# Substitutions in a minibinder against RecX

The target was the regulatory protein RecX from the FCB group.

Target sequence: MHNPKNIPLEEILNKMRKYCAFQERCVSDVKKKIDKFLVSKNDKIQIINSLTIERYIDEERFAISYCQGKFNTKKWGKQKITNELIKKKISRENIETAINSISKIDYIKSLNNLIDFKIKFIKDKDVFKRNGKLARFLLQRGYEFDIIWNQINKNKIKNE

Starting binder sequence: SAADRVRFMAEIVLDFLEEVLDKLKKSSPPNSRLKRKIKRLARKLRKLLQDLEKNGDTIDSDSMSKMVSQIYEVANFVVSNQINVDDDDDDDDD

Modelled complex:
């Protein structure tokens, strides 16, 4: 893919600084953005290194921000957040740090709020069918089955 | 009973695996390796359910805990592979 204007490397770097300043970006995001320009492999590495040295890219900062954002706005469970961070080539260590930034209290609260919301729309009277549908909903949002099961049994949705 | 609880857990996860298999039949391109893996995990859970039905009252605590761990591992594998959580994951906030 060719750069239509053969843009100078410093101008591409400035475009990437603006890209990173607008929103937290990981290395993989920036690499995809750079790929829209005619840039050699070595120049691509130099751009990434410069952005990292200048703290425009910080993979740990990105992972924490992404994780908190998806948890708070979309109520994703840790497994779904982890899978998305893996797709973005985030290191195992930074994923662990990001996941651990969600407090246990907030995680359980979010799960219980999802349970309270979803159970209102489940018509089944049979406790096993109701709990099965609820568990599948929560699994699909990326929550771990052990924590789902514990919370379903603690809520008043068990065999009253 | 402890056996009834484990049976219920296995049935929930097995239903989930069957839903995943149905979606994989419709996927393009086909993922034969993942489909085969999911079928193998479903077979493992069906065998676990058979063992519970046959010997549920006599299974010791350690064996029961191992069964629970197997159920958790199967469920977490499916969630980790994102086969059925294919809703709004293109949210780079475009």
């Amino acid at each position: 893919m060719h750069n239509p204007k053969n843009i100078p490397l410093e101008e591409i770097l400035n475009k990437m600084r603006k890209y990173c300043a607008f929103q937290e970006r990981c290395v993989s995001d920036v690499k995809k953005k750079i790929d829209k320009f005619l840039v050699s492999k070595n120049d691509k590495i130099q751009i990434i290194n410069s952005l990292t040295i200048e703290r425009y890219i910080d993979e740990e900062r990105f992972a924490i921000s992404y994780c908190q954002g998806k948890f708070n706005t979309k109520k994703w469970g840790k497994q779904k957040i982890t899978n998305e961070l893996i797709k973005k080539k985030i290191s195992r260590e930074n994923i662990e740090t990001a996941i651990n930034s969600i407090s246990k209290i907030d995680y359980i609260k979010s799960l219980n709020n999802l349970i309270d919301f979803k159970i209102k729309f489940i018509k089944d009277k049979d406790v096993f069918k109701r709990n099965g549908k609820l568990a599948r909903f929560l699994l699909q949002r990326g929550y771990e089955f052990d924590i789902i099961w514990n919370q379903i049994n603690k809520n008043k949705i068990k065999n009253e | 009973s402890a056996a009834d609880r484990v049976r219920f857990m296995a049935e929930i996860v097995l239903d989930f695996l069957e839903e995943v298999l149905d979606k994989l039949k419709k996927s393009s391109p086909p993922n034969s390796r993942l489909k085969r893996k999911i079928k193998r995990l479903a077979r493992k859970l069906r065998k676990l359910l058979q063992d519970l039905e046959k010997n549920g009252d006599t299974i010791d605590s350690d064996s029961m805990s191992k069964m629970v761990s197997q159920i958790y591992e199967v469920a977490n594998f499916v969630v980790s592979n994102q086969i059925n959580v294919d809703d709004d994951d293109d949210d780079d906030d475009d």

All structures, gains, losses and neutral effects described here were computed rather than measured.

## The two contact helices and the tail

The first mutant combined F8I, V79K and D89N. Binder Phe8, on helix 1, had rested against target Phe128, Asn131 and Trp149. Binder Val79, on helix 3, had touched target Gln79, Leu139 and Gly142 and made a backbone hydrogen bond to Asn83, while Asp89 in the binder's acidic tail had no regular partner. The combination was a predicted loss, and the starting design remained the running best. No reliable pose emerged, so contacts could not explain the result.

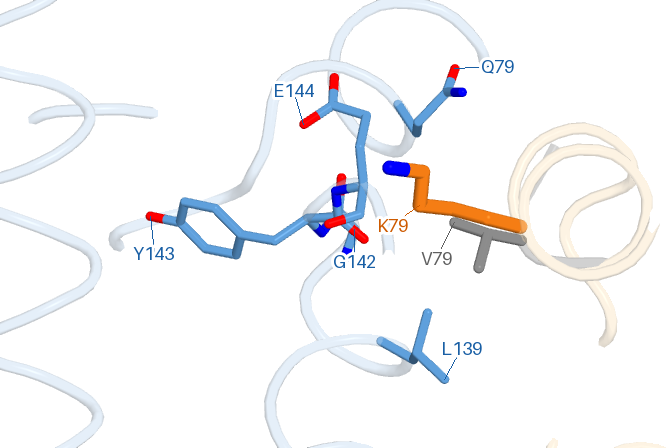
V79K, overlaid on the starting pose, with the old side chain in gray, the new one in orange and target Gln79, Leu139, Gly142, Tyr143 and Glu144 in blue. Dashes in these pictures mark polar contacts in a single prediction; the description keeps to bonds found in a majority of the models.

Y72K replaced a helix 3 tyrosine that had leaned on target Phe145 and Asp146. It was computed to be favorable and became the running best. Binder Lys72 formed a salt bridge with target Asp146, as did binder Arg5 in the shifted pose, although some packing against target Trp149 and Phe145 disappeared. A positive charge probably suited this acidic spot better than an aromatic ring.

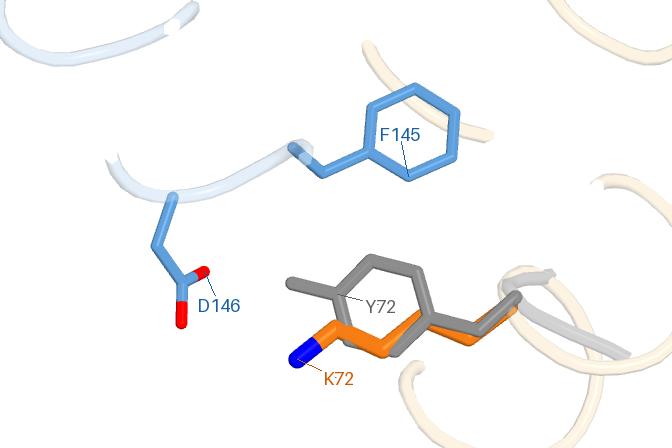
Y72K beside target Phe145 and Asp146.

D87S altered a tail aspartate that had only grazed target Lys74. The predicted effect was neutral, and the substitution was not kept. The serine found no lasting partner, and there had apparently been little to lose.

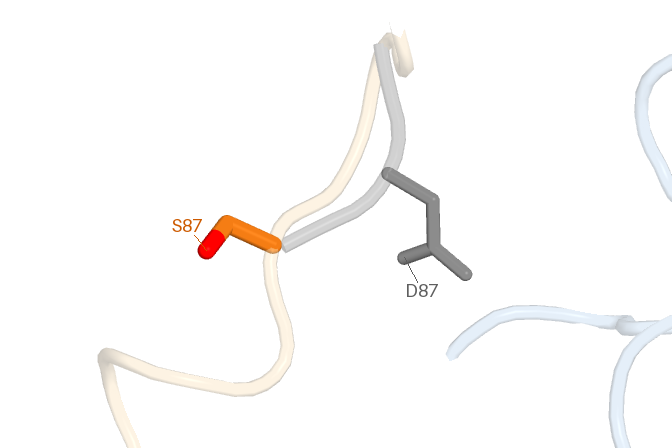
D87S, with no target residue near enough to draw.

R5E, I12T and V79Q came together. In the running best, binder Arg5 had paired with target Asp146 and touched Trp149, binder Ile12 had met target Ala135 and Arg136, and binder Val79 had met target Leu139. The result was a large predicted gain, and all three substitutions were carried forward.

The new binder Gln79 hydrogen-bonded to the backbone of target Leu139 and Tyr143, lay against target Gln79, and bonded through its own backbone to target Asn83. Binder Thr12 kept the isoleucine's neighbors and added target Trp149, while binder Glu5 only brushed target Trp149 and Asn153. Binder Met9 and Ile71 regained their aromatic contacts, and binder Asn76 and Ser80 lost hydrogen bonds to target Asn83. The glutamine's bonds to the target backbone, impossible for a valine side chain, were a plausible contributor, but no substitution was tested alone.

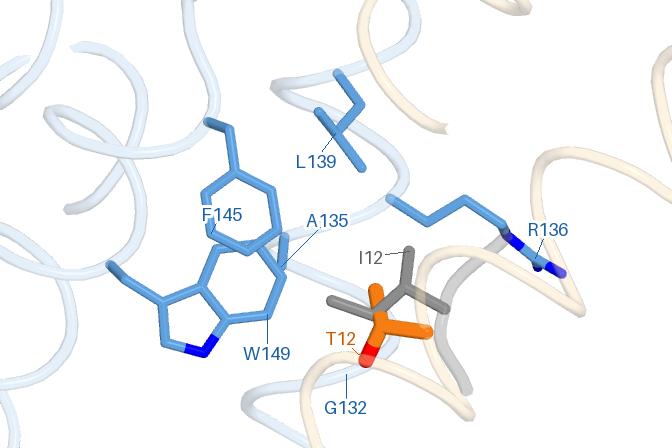
I12T among target Gly132, Ala135, Arg136, Leu139, Phe145 and Trp149.

## Helix 1 and the acidic tail

D15E lengthened a helix 1 side chain that had made only glancing contact with target Arg136. It was computed to be neutral and was not retained. The glutamate lay against that arginine and formed a salt bridge, whose value may have been offset by the cost of desolvating and ordering two flexible side chains.

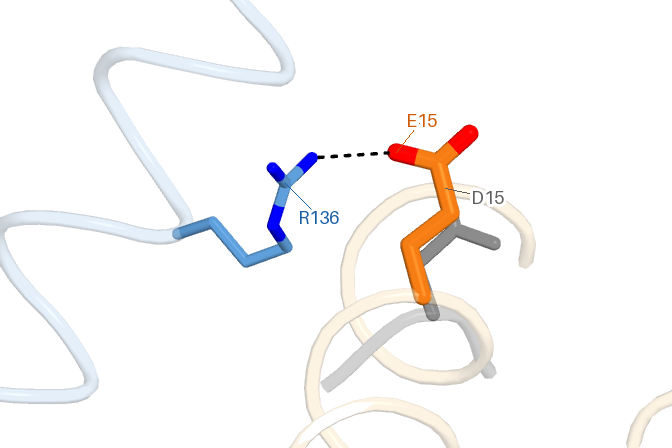
D15E next to target Arg136.

D15W put a bulky aromatic residue in place of the same aspartate at the edge of target Arg136. It was predicted to destabilize the complex and was dropped. The tryptophan covered target Arg136 and Gln140, but the binder moved. Despite some new contacts elsewhere, binder Phe16 lost those same two residues and binder Thr12 lost target Ala135. The large ring seemed to have displaced packing that was more useful than its own.

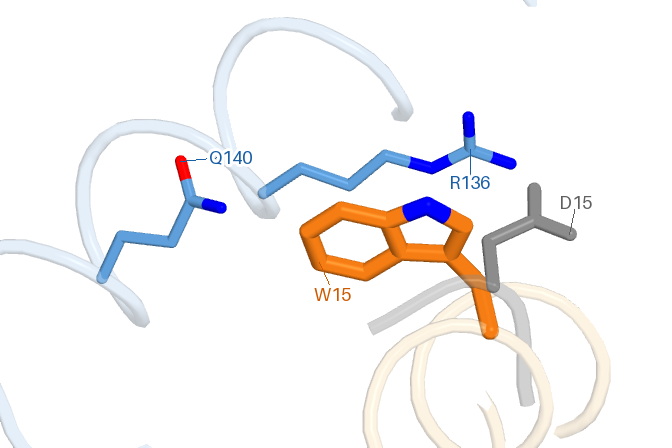
D15W with target Arg136 and Gln140.

The next mutant carried M9T, D89E and D92V. Binder Met9 had spanned target Phe145 and Trp149, binder Asp89 had skimmed target Tyr66 and Lys70, and binder Asp92 had no consistent contact. This was a large predicted loss, leaving the running best unchanged. In the altered pose, binder Thr9 reached only target Phe145, binder Ile71 lost that ring, and neither new tail residue engaged the target. A short, branched threonine may have been unable to bridge the aromatic pair, though the tail substitutions could not be ruled out.

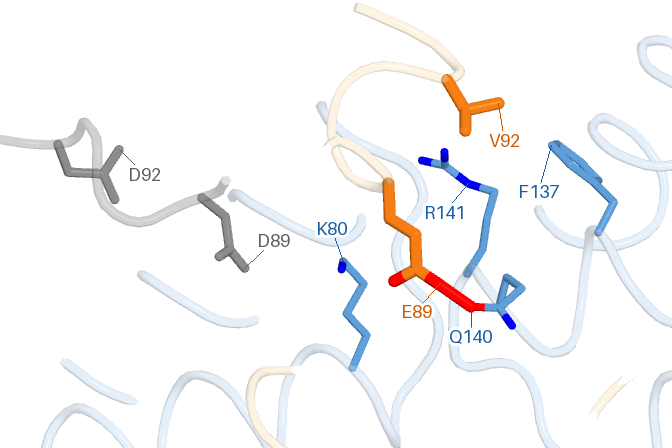
D89E and D92V, shown with target Lys80, Phe137, Gln140 and Arg141.

F8N exchanged a helix 1 ring, which had contacted target Phe128, Asn131, Gly132 and Trp149, for a small amide. It was predicted to stabilize the complex and joined the running best. Binder Asn8 still touched target Phe128 and Trp149 and added a hydrogen bond to the Phe128 backbone. That well-placed polar bond probably outweighed the lost hydrophobic surface.

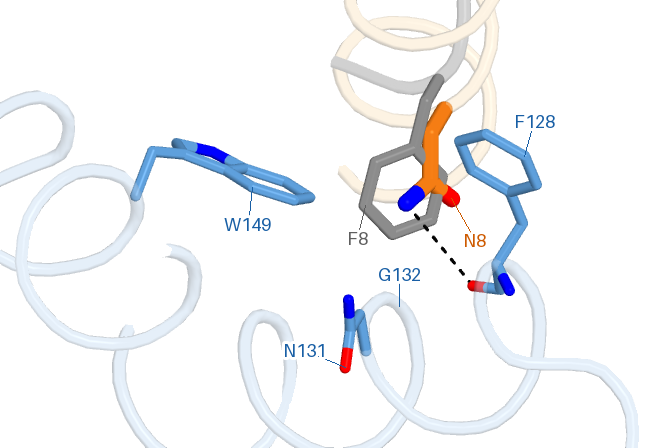
F8N among target Phe128, Asn131, Gly132 and Trp149.

F16I, E19K and D93E followed. Binder Phe16 had nestled against target Arg136, Leu139 and Gln140, binder Glu19 had hydrogen-bonded to target Gln140, and binder Asp93 had formed a salt bridge with target Arg25. The mutant was computed to be unfavorable and was set aside. The pose changed, binder Ile16 retained only target Arg136, binder Lys19 brought a positive charge close to that arginine, and the bridge to target Arg25 vanished. Reduced packing and charge repulsion were both plausible causes, but their shares could not be separated.

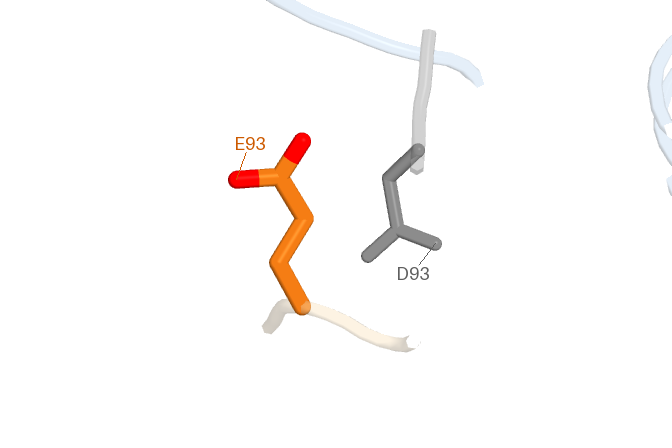
D93E, with no target residue within drawing range.

M9Q changed the binder methionine lying against target Phe145 and Trp149. No appreciable change was predicted, and the methionine stayed. Glutamine reached both rings, as threonine had not, suggesting that length and shape mattered more here than strict hydrophobicity.

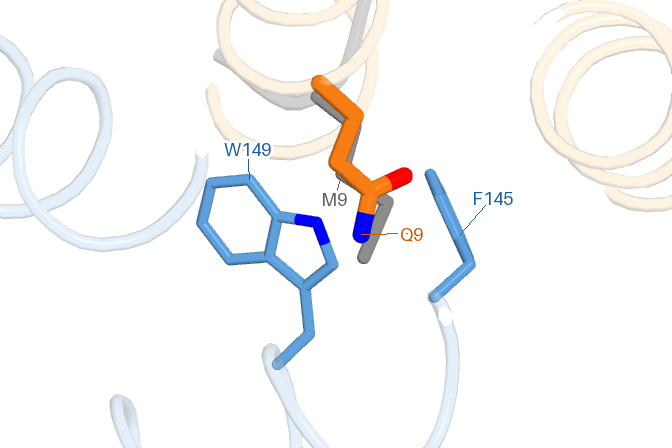
M9Q beside target Phe145 and Trp149.

## The loop after helix 3 and the interface rim

I83L affected a binder loop residue with no persistent target contact. It was computed to be neutral and was not adopted. Leucine was equally unengaged, which probably explained the lack of effect.

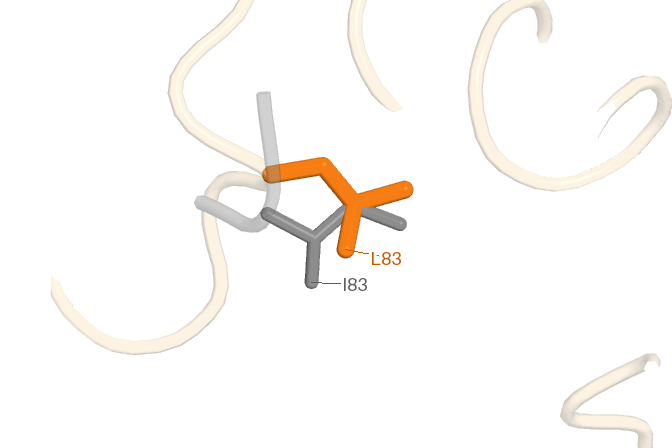
I83L, with no target residue close enough to show.

E11Q removed a charge from a helix 1 position that had no regular target partner. The prediction was essentially unchanged, and the glutamate was retained. Glutamine also stayed clear of the target, so this charge appeared to matter little.

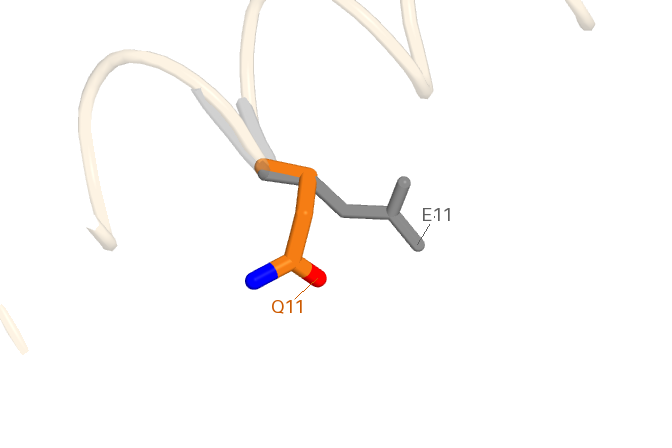
E11Q, with no target residue near enough to appear.

E19D, Q82Y and D93A were made together. Binder Glu19 had hydrogen-bonded to target Gln140, binder Gln82 had touched that residue and bonded to its backbone, and binder Asp93 had paired with target Arg25. The set produced neither a predicted gain nor a loss and was not kept. In a shifted pose, binder Asp19 preserved the bond to target Gln140 and added a salt bridge to Arg136. Binder Tyr82 and Ala93 lacked stable contacts, while binder Ile83 met target Lys87. The new and lost interactions may have canceled out.

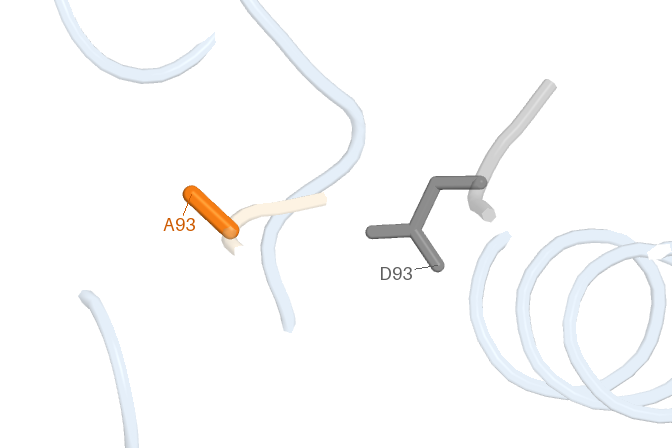
D93A, with no target residue close enough to draw.

Another mutant combined D15S, I71T and D93Q. These binder positions had, respectively, touched target Arg136, touched Phe145 and bridged to Arg25. The computed effect was neutral, so the running best stood. Binder Ser15 hydrogen-bonded to target Arg136 and binder Thr71 still met target Phe145, but binder Gln93 had no partner. The Arg25 bridge had again gone without a net penalty, suggesting that it contributed little.

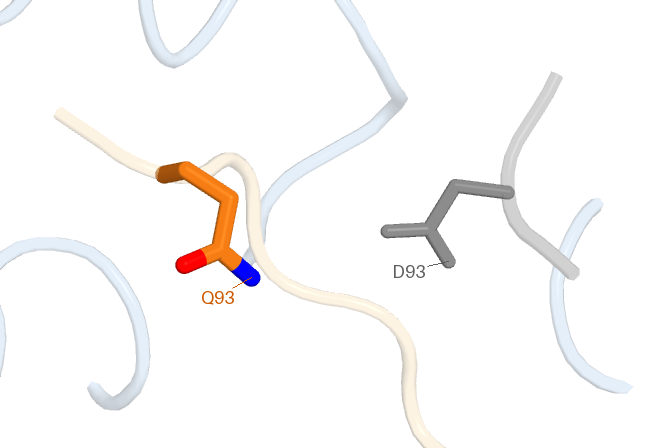
D93Q, with no target residue in range to be shown.

N84E added a negative charge at a binder loop position that had not regularly touched the target. It was predicted to leave stability about the same and was not carried forward. Binder Glu84 formed a salt bridge with target Lys80, and binder Asp89 gained one with target Lys88. Such pairs on a presumably mobile, solvent-exposed segment probably offered little net benefit.

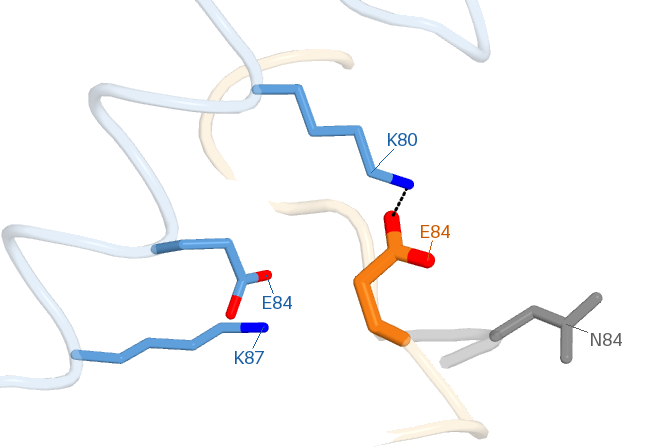
N84E near target Lys80, Glu84 and Lys87.

## Helix 3 and the target surface around Phe145

I71V, Q79F and D91S were combined. Binder Ile71 had rested on target Phe145, and binder Asp91 had no fixed partner. Binder Gln79 had contacted target Gln79 and Asn83 and hydrogen-bonded to the backbone of target Leu139 and Tyr143. The mutant was computed to be strongly unfavorable and was discarded.

Binder Val71 still touched target Phe145, and binder Ser91 remained free. Binder Phe79 lay against target Gln79, Leu139, Gln140 and Gly142 and kept the backbone bond to Asn83, but its ring could not replace the amide's hydrogen bonds. As the pose moved, binder Asn8 and Gln82 also lost their bonds to the target backbone. Loss of this polar anchoring was the likeliest explanation, although Q79F was not isolated.

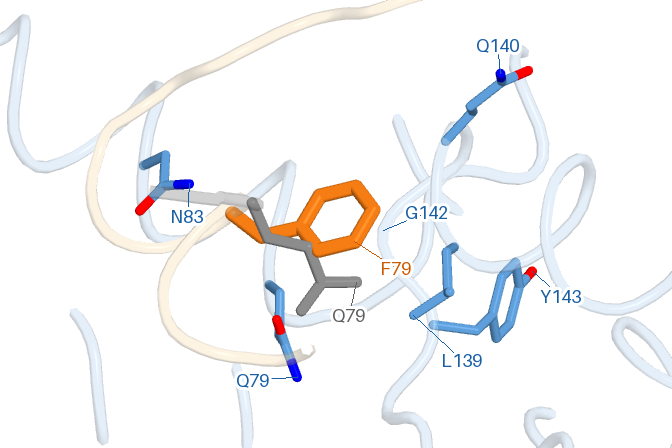
Q79F among target Gln79, Asn83, Leu139, Gln140, Gly142 and Tyr143.

K72D reversed the charge of the binder lysine that had lain along target Phe145 and formed a salt bridge with Asp146. It was a predicted loss, and the lysine stayed. Binder Asp72 hydrogen-bonded to the backbone of target Asp146 but placed two negative charges close together. The binder shifted, separating its Thr12 from target Arg136 and breaking the bond from its Gln82 to target Gln140. Together with Y72K, this pointed to charge complementarity as the main preference at position 72.

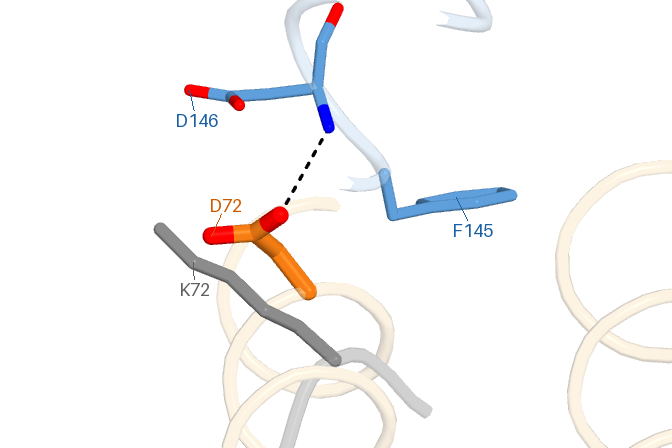
K72D beside target Phe145 and Asp146.

## The whole interface

The best design overall carried R5E, F8N, I12T, Y72K and V79Q. It represented a large predicted gain over the start, with a confidently modelled interface.

Final binder sequence: SAADEVRNMAETVLDFLEEVLDKLKKSSPPNSRLKRKIKRLARKLRKLLQDLEKNGDTIDSDSMSKMVSQIKEVANFVQSNQINVDDDDDDDDD

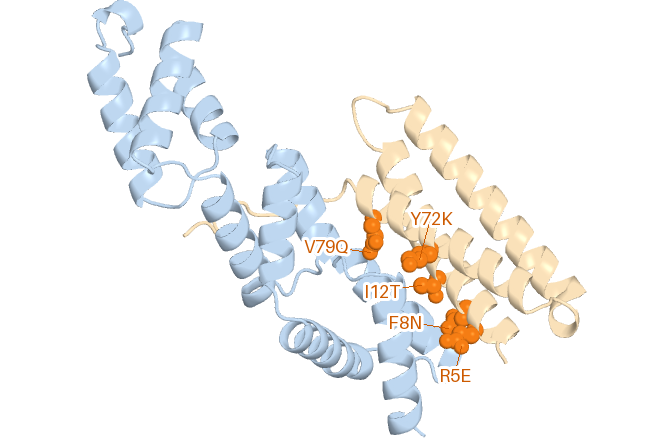
The final complex, with the target in pale blue, the binder in pale orange and the side chains that differ from the start as orange spheres.

The predictions favored a binder that combined helical packing with a few precisely placed polar groups. The clearest evidence, from single substitutions, supported lysine at binder position 72 opposite target Asp146 and asparagine at position 8 bonding to the backbone of target Phe128. Binder Gln79, reaching the backbone of target Leu139 and Tyr143, was favored as part of a set with binder Glu5 and Thr12. Less direct evidence favored a long side chain such as methionine or glutamine at binder position 9, spanning target Phe145 and Trp149, and phenylalanine at position 16 against target Arg136, Leu139 and Gln140.

The predictions argued against aspartate at binder position 72 and tryptophan at 15. Mutants with several substitutions also cast doubt on shortening positions 9 or 16, placing a positive charge at 19 near target Arg136, and using phenylalanine or lysine at 79. Salt bridges added at the rim, or gained and lost along the tail, made little predicted difference in most mutants, so the central packing and the hydrogen bonds to the target backbone appeared more important to preserve.